Mutations in a nanobody designed against a Shewanella DUF1904 domain-containing protein

The target is a DUF1904 domain-containing protein from Shewanella, or possibly one domain of it.

Target sequence: MPHLTIRGVSPYIAENISDSLFEQLSNICGNTRNSYTLELLASKQFTGTTPFLKFVLVEIFWFPREKPIQDAVECAIRDALTTADDSIKDIAVMFHVLDRERYYRNGKHF

Starting nanobody, numbered sequentially along the chain: QVQLQESGGGLVQPGGSLRLSCAASGRIFIILSMSWFRQAPGKEREFVAVAHKLEGRTFYADSVQGRFTVSRDDAKNTVYLQMNSLKPEDTAVYYCAILAKLPSGRLEFYWGQGTQVTVSA

Folding the sequences together gives this model.
């Protein structure tokens, strides 16, 4: 059931990568691309760097996989972002574990 | 139009080795990832290995870790899968897949047609 959020990219970049990421990630994870969602979130960014360094934050809400799969997913996301926009230099990817008993989609658990 | 062609499949005894190849052709600006998947009869297709352009990183399913090695030759747009210590449970149709950036700037995912690997019982 992966739900993704992205902050720090343009709508063009999010649109450009979304379809291919759904296909690639579902193949890596062994689930259906139809269960994937991606939300682009507006944000105002501040960094401790001087000058400001633009960053991208990606969050993934999912039922967890083994570490090699998680690492492959992280790499795929970072590769897609940097290839779509070579000015992106700072990318954080966070995995949030869903509890099957506390996650509902259309009124049903998994 | 991008096309993928797998080769190197065949019949091998348990404990044996095979090397699969997959060459991509067509108008491609850059290949982000080159992957191998497999599908045994009556089972769903499963991830085997991936070689990313980013930092040359590779990842493997637990079932093949330590026995299989994925590598890529970007000059030839070709990915390889070296399969050692083969077991009967490795019997499947093996598919390559790529995520590619096209000259248009679009990222597109492509599948090969598959090559049969049979590890004799």
């Amino acid at each position: 059931m992966p739900h993704l959020t992205i902050r720090g990219v343009s709508p063009y970049i999010a649109e450009n990568i979304s379809d291919s990421l759904f296909e690639q990630l579902s193949n890596i994870c062994g689930n259906t691309r139809n269960s994937y969602t991606l939300e682009l979130l507006a944000s105002k960014q501040f960094t401790g760097t001087t000058p400001f360094l633009k960053f991208v934050l990606v969050e993934i809400f999912w039922f967890p996989r083994e570490k090699p799969i998680q690492d492959a997913v992280e790499c795929a996301i970072r590769d897609a972002l940097t290839t779509a926009d070579d000015s992106i230099k700072d990318i954080a990817v966070m995995f949030h574990v869903l509890d099957r008993e506390r996650y509902y989609r259309n009124g049903k658990h998994f | 139009q991008v096309q993928l062609q797998e080769s190197g499949g065949g019949l091998v005894q348990p404990g044996g080795s095979l090397r699969l190849s997959c060459a991509a052709s067509g108008r491609i600006f850059i290949i982000l990832s080159m992957s191998w998947f497999r599908q045994a009869p009556g089972k769903e297709r499963e991830f085997v290995a991936v070689a990313h352009k980013l930092e040359g990183r590779t990842f493997y399913a637990d079932s093949v870790q330590g026995r299989f090695t994925v590598s890529r030759d970007d000059a030839k747009n070709t990915v390889y899968l070296q399969m050692n210590s083969l077991k009967p449970e490795d019997t499947a149709v093996y598919y390559c897949a790529i995520l590619a950036k096209l000259p248009s700037g679009r990222l597109e995912f492509y599948w090969g047609q598959g090559t049969q690997v049979t590890v004799s019982a």

All structures and binding effects described here are computed, and none has been measured.

The first round changes the binder's K to T at position 53 in CDR2, where the lysine only grazes target D79 and T83. Predicted affinity decreases, and the starting design remains the running best. The threonine keeps a faint contact with D79, while the binder's neighboring L54 loses its contact with target C75. A short, β-branched side chain may shift the loop, and removing a positive charge near D79 may also cost something.

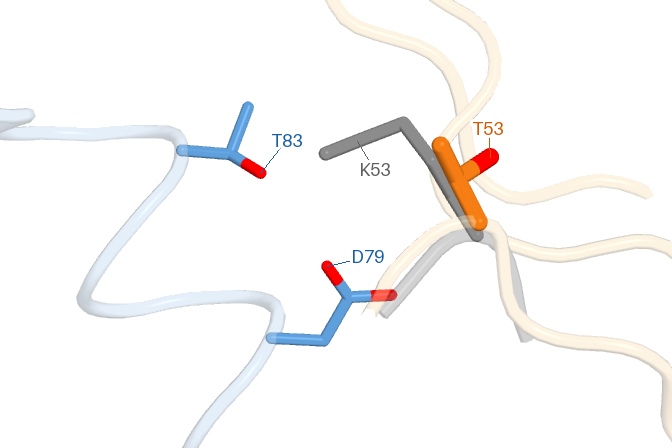
K to T at binder position 53 beside target D79 and T83, with the old side chain in gray, the new one in orange and target residues in blue. Throughout, dashed lines are the polar contacts of just the one model drawn; some don't hold up in repeat predictions, and the text doesn't count them.

Round 2 replaces F with S at position 29 in CDR1, a residue with no consistent contact with the target. Predicted affinity increases, and the mutation is carried forward. The serine makes no consistent contact either, so the contacts do not explain the gain.

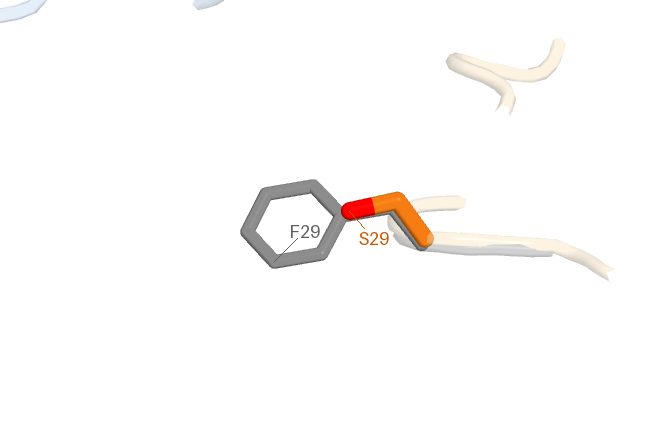
F to S at binder position 29, with no target residue near enough to draw.

In round 3, the mutation is L to A at position 107 in CDR3, where the leucine rests against target I17. A large decrease in predicted affinity follows, and the leucine stays. The variant cannot be placed reliably on the target. A methyl group is probably too small to cover the hydrophobic surface that the leucine reaches.

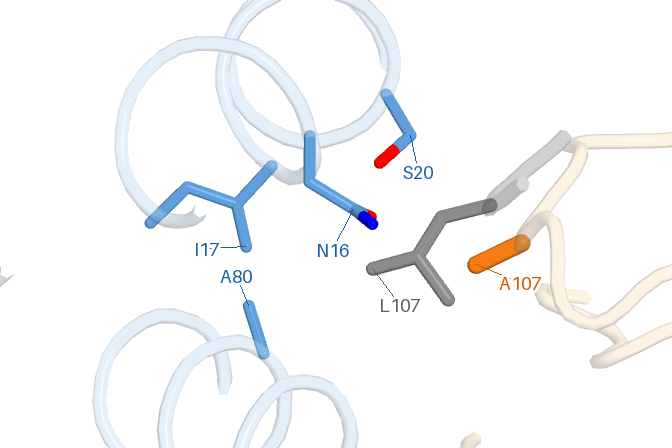
L to A at binder position 107, with target N16, I17, S20 and A80.

Round 4 returns to the leucine that meets target I17, changing L to T at position 107. Predicted affinity decreases sharply, so the running best is unchanged. The I17 contact disappears, although new backbone hydrogen bonds link binder T107 to target S20 and binder K53 to target D79. Together with the alanine result, this suggests that the site needs nonpolar bulk, which these hydrogen bonds do not replace.

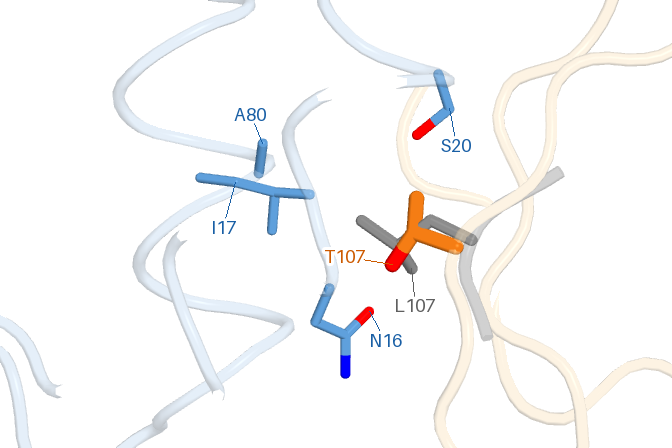
L to T at binder position 107, with target N16, I17, S20 and A80.

Round 5 substitutes F to R at position 109 in CDR3, whose ring lies against the helical target residues E23 and Q24. The result is a steep decrease in predicted affinity, and the mutation is dropped. No dependable binding arrangement emerges. Arginine could in principle pair with E23, but a flat, nonpolar ring appears to suit this surface better than a flexible, charged chain.

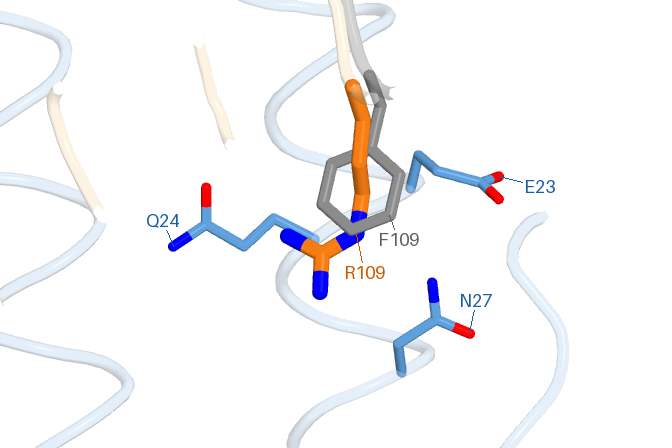
F to R at binder position 109, with target E23, Q24 and N27.

The mutation in round 6 is L to T at position 54 in CDR2, where the leucine sits against target C75, R78 and D79. Predicted affinity decreases, and the leucine is kept. The threonine hydrogen-bonds to D79, including through backbone, but gives up the leucine's close fit along the helix. Polar bonds at a protein surface compete with water and probably repay only part of that loss.

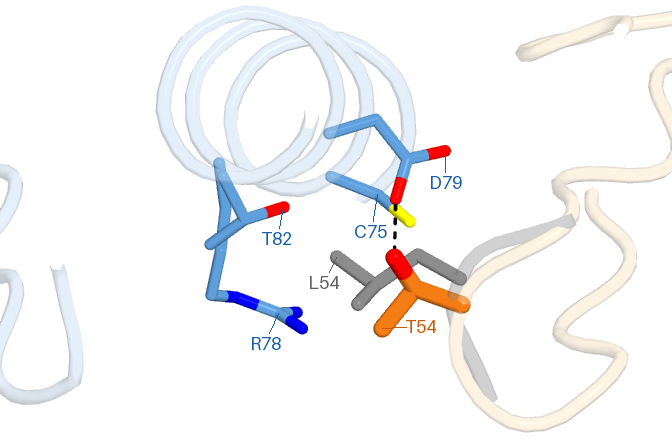
L to T at binder position 54, with target C75, R78, D79 and T82.

Round 7 changes L to G at position 54, removing the side chain that covers target C75, R78 and D79. Here too predicted affinity decreases, and the running best stands. The glycine has no lasting contact with the target. Binder E55 loses its salt bridge to target R78, binder R57 leaves target C75 for a salt bridge with D79, and binder D62 comes against target E66. The leucine seems both to supply nonpolar contact and to keep the neighboring residues in place.

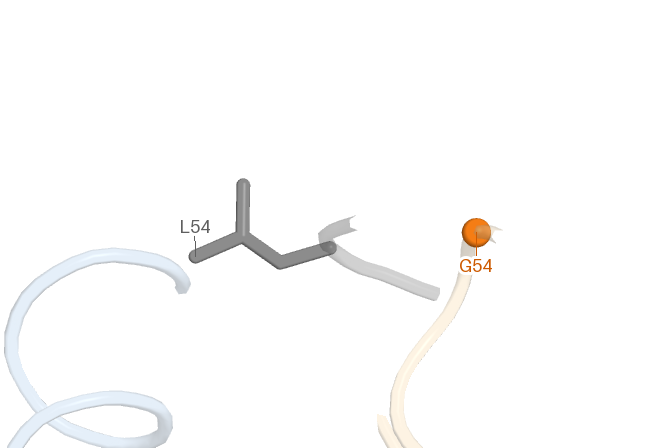
L to G at binder position 54, with the old binder superimposed on the new pose and no target residue near enough to draw.

Round 8 exchanges R to H at position 106 in CDR3, a residue in only marginal contact with target N16. Predicted affinity is essentially unchanged, and the arginine is retained. The histidine skims N16 in the same way, which suggests that this side chain contributes little to the interface.

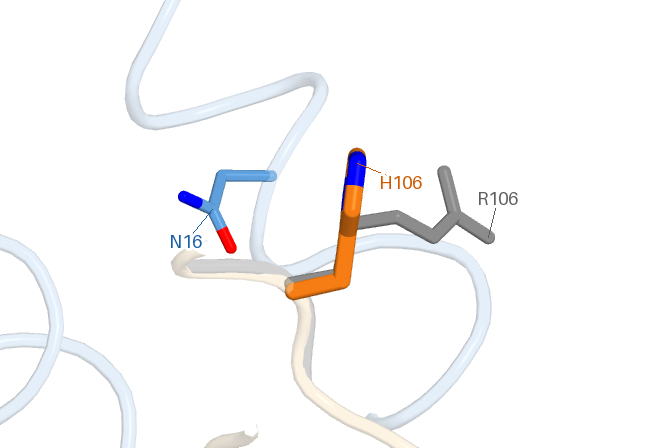
R to H at binder position 106, with target N16.

In round 9, the binder changes from I to L at position 30 in CDR1, where the isoleucine brushes target T83. Predicted affinity stays about level, and the mutation is not adopted. The leucine settles more closely against T83, but this contact between a similar side chain and the same target residue apparently adds little.

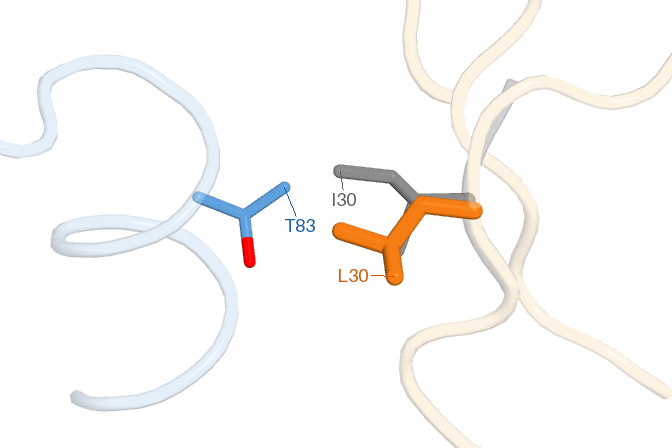
I to L at binder position 30, with target T83.

Round 10 mutates F to L at position 59 in CDR2, where the ring spans target D71, A72 and C75. Predicted affinity decreases greatly, so the phenylalanine stays. The modelled position of the variant on the target is uncertain. Hydrophobicity alone seems insufficient here: the small side chains of A72 and C75 likely leave a shallow surface that a broad ring covers better than a branched chain.

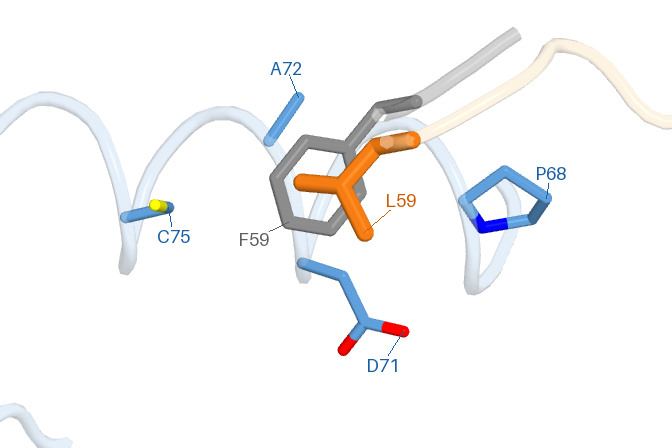
F to L at binder position 59, with target P68, D71, A72 and C75.

Round 11 introduces R to F at position 57 in CDR2. The arginine contacts target C75 and lies close to the like charge of target R78. Predicted affinity decreases substantially, and the mutation is discarded. Although the possible charge repulsion is gone, the variant has no reliable modelled placement. A rigid ring may fit poorly where a flexible chain can adapt, but the contacts do not establish a cause.

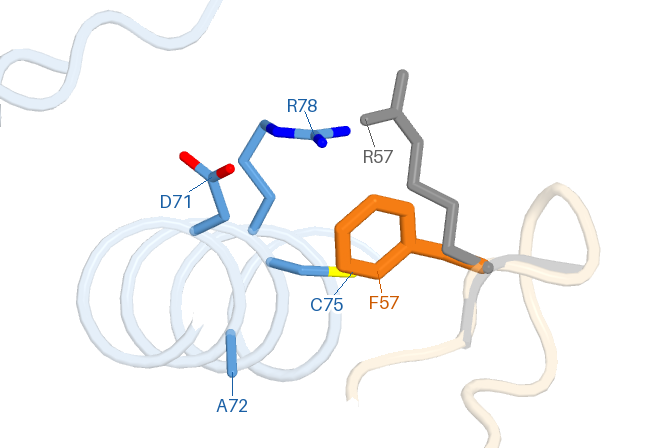
R to F at binder position 57, with the variant superimposed on the earlier design's pose and target D71, A72, C75 and R78 drawn.

Round 12 changes L to G at position 32 in CDR1, where the leucine presses against target D79 and T83. Predicted affinity increases markedly, and this design, which also carries S29, becomes the running best. The glycine itself hardly reaches either residue, but its neighbors gain contacts: binder I30 meets T83, binder H52 meets D79, and binder S33 forms a backbone hydrogen bond with D79. Binder D62 is no longer close to the like charge of target E66. The salt bridge from binder E55 to target R78 is lost, as is the contact from binder L99 to target S20. The leucine probably acts as a spacer, and removing it lets the surrounding loops settle against the helix.

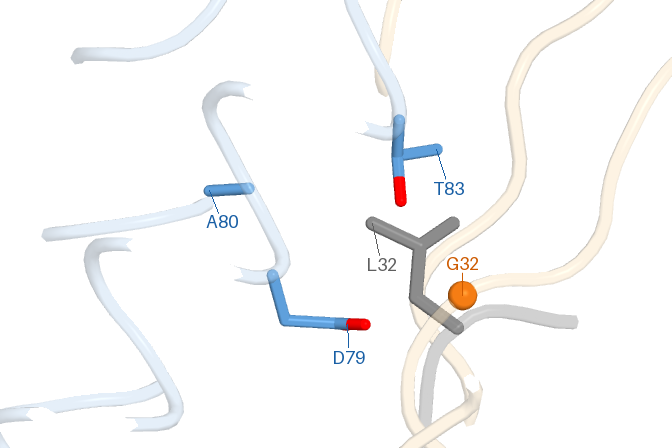
L to G at binder position 32, with target D79, A80 and T83.

The mutation in round 13 is L to I at position 107. In the running best, this leucine now contacts target N16, A80, T83 and A84 and makes a backbone hydrogen bond with N16. Predicted affinity shows no appreciable change, and the leucine remains. The isoleucine preserves all of these interactions except the one with A80. Set beside the alanine and threonine variants of the earlier design, this suggests that size and hydrophobicity matter more here than the exact branching.

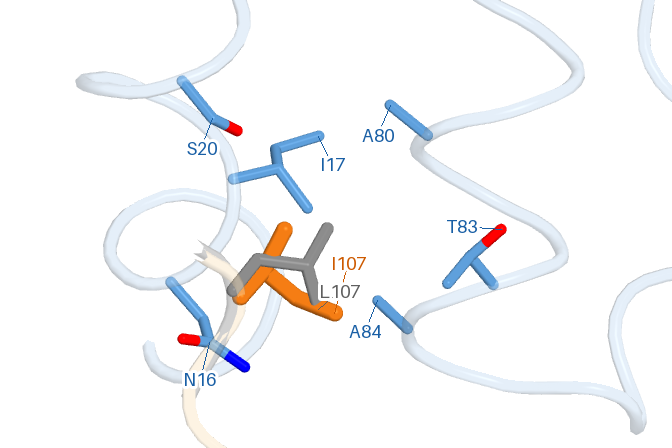
L to I at binder position 107, with target N16, I17, S20, A80, T83 and A84.

Round 14 replaces H with F at position 52 in CDR2, where the histidine lies over target C75, A76 and D79. An increase in predicted affinity makes this the running best, with S29 and G32 still in place. The phenylalanine contacts the same residues, while binder L54 gains a backbone hydrogen bond with D79 and binder E55 regains its salt bridge to target R78. A larger, less polar ring probably suits the nonpolar patch at C75 and A76 and may steady the rest of the loop.

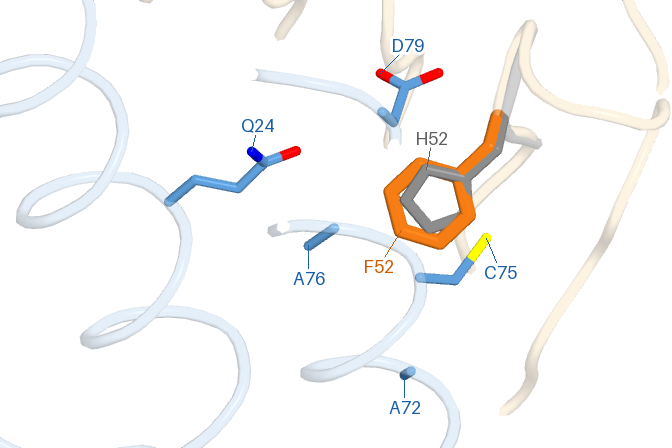
H to F at binder position 52, with target Q24, A72, C75, A76 and D79.

Round 15 changes F to L at position 52, replacing the ring that now covers target C75, A76 and D79. Predicted affinity decreases steeply, and the phenylalanine is kept. The leucine reaches the same target residues, so the pattern of contacts does not explain the loss. Since both histidine and phenylalanine are flat, the site may reward ring shape, with the less polar ring fitting best.

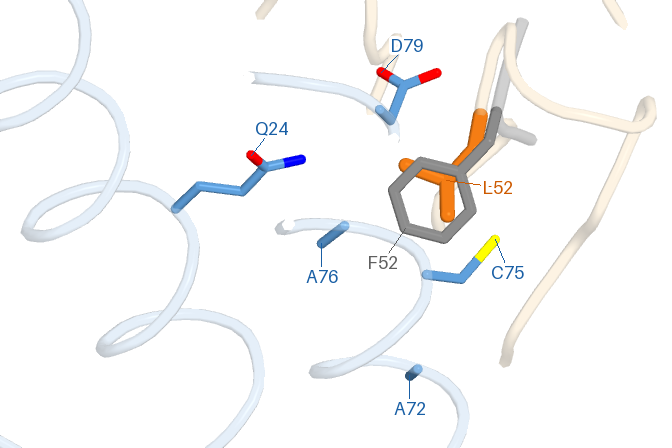
F to L at binder position 52, with target Q24, A72, C75, A76 and D79.

In round 16, the mutation is L to I at position 99 in CDR3, where the leucine touches target A80. There is little change in predicted affinity, and the running best stands. The isoleucine contacts target S20 and Q24 instead, and binder L107 and F109 gain backbone hydrogen bonds with S20. The loop appears to trade one set of interactions for another of similar value.

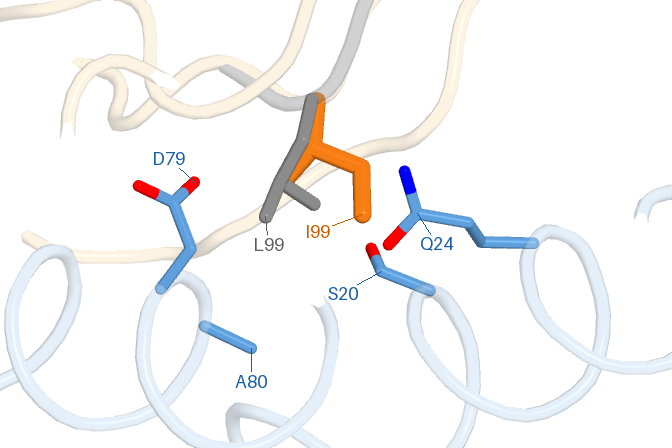
L to I at binder position 99, with target S20, Q24, D79 and A80.

Round 17 exchanges K to H at position 53, which in the running best makes a backbone hydrogen bond with target D79. Predicted affinity holds roughly steady, and the lysine is retained. The histidine keeps that bond, so a full positive charge seems unnecessary. The earlier loss with threonine may therefore reflect its shape, although that mutation was made in a different design.

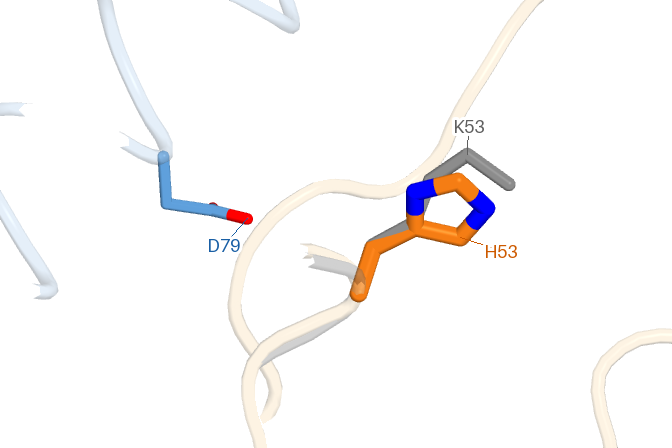
K to H at binder position 53, with target D79.

Round 18 mutates G to F at position 32, where the glycine makes only slight contact with target D79 and T83. The outcome is a large decrease in predicted affinity, and the glycine stays. The ring lies against both residues, and binder F52 gains contact with target A72. However, binder S33 and K53 lose their backbone hydrogen bonds with D79, binder K101 loses its hydrogen bond to the backbone of target A84, and binder D62 again approaches the like charge of target E66. As with leucine, bulk here seems to gain direct contact at the expense of the neighboring residues.

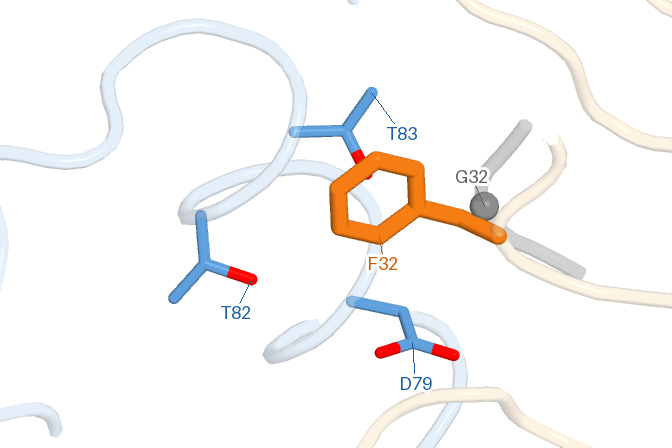
G to F at binder position 32, with target D79, T82 and T83.

Round 19 changes R to L at position 106, where the arginine lightly touches target Y12 and N16. Predicted affinity remains about the same, and the mutation is not carried forward. The leucine makes equally faint contacts. With arginine, histidine and leucine behaving alike, this side chain probably lies at the fringe of the interface.

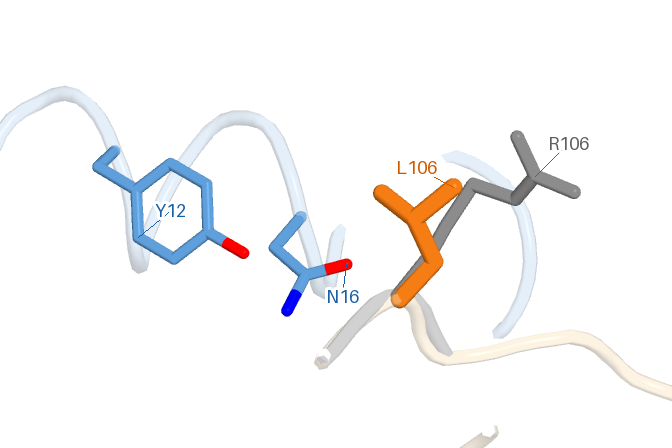
R to L at binder position 106, with target Y12 and N16.

The best design overall is the one from round 14, combining F to S at position 29, L to G at position 32 and H to F at position 52. Its predicted affinity is far higher than that of the starting design, and its interface is modelled with confidence.

Final nanobody sequence: QVQLQESGGGLVQPGGSLRLSCAASGRISIIGSMSWFRQAPGKEREFVAVAFKLEGRTFYADSVQGRFTVSRDDAKNTVYLQMNSLKPEDTAVYYCAILAKLPSGRLEFYWGQGTQVTVSA

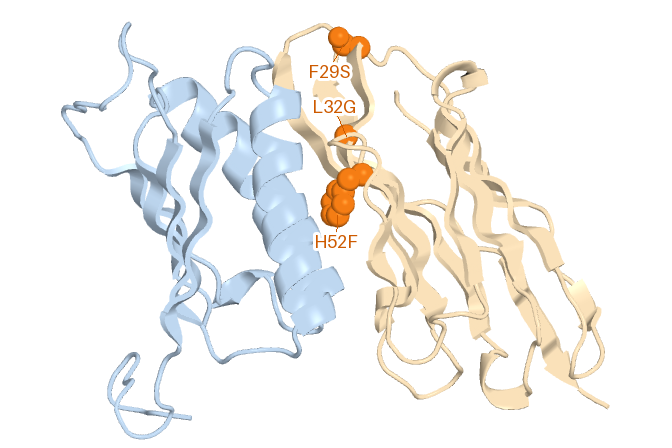
The whole final complex, with the target in pale blue, the binder in pale orange and the side chains that differ from the start as orange spheres.

Against this target, the predictions favor a binder that lays nonpolar side chains closely along two helical stretches, N16 to I28 and P68 to A84. On the second stretch, they favor phenylalanine at binder positions 52 and 59, over target A72, C75 and A76, and leucine at binder position 54, against target R78 and D79. In CDR3, they favor leucine or isoleucine at binder position 107, near target N16 and A84, and phenylalanine at position 109, against target S20, E23 and Q24. Glycine is preferred at binder position 32, apparently because it leaves room for backbone hydrogen bonds between target D79 and the nearby binder residues S33, K53 and L54. Binder framework residues F37, R45, F47 and W111 complete the modelled interface around target E23, N27, I28 and I69, but their importance is untested.

The predictions also favor serine over phenylalanine at binder position 29 and arginine over phenylalanine at position 57, for reasons the contacts leave open, while positions 30, 99 and 106 tolerate the substitutions tried. They argue against bulk at binder position 32, leucine in place of the rings at 52 and 59, threonine at 53, small or polar residues at 54 and 107, and arginine at 109, even where such a mutation offers a new hydrogen bond or a complementary charge.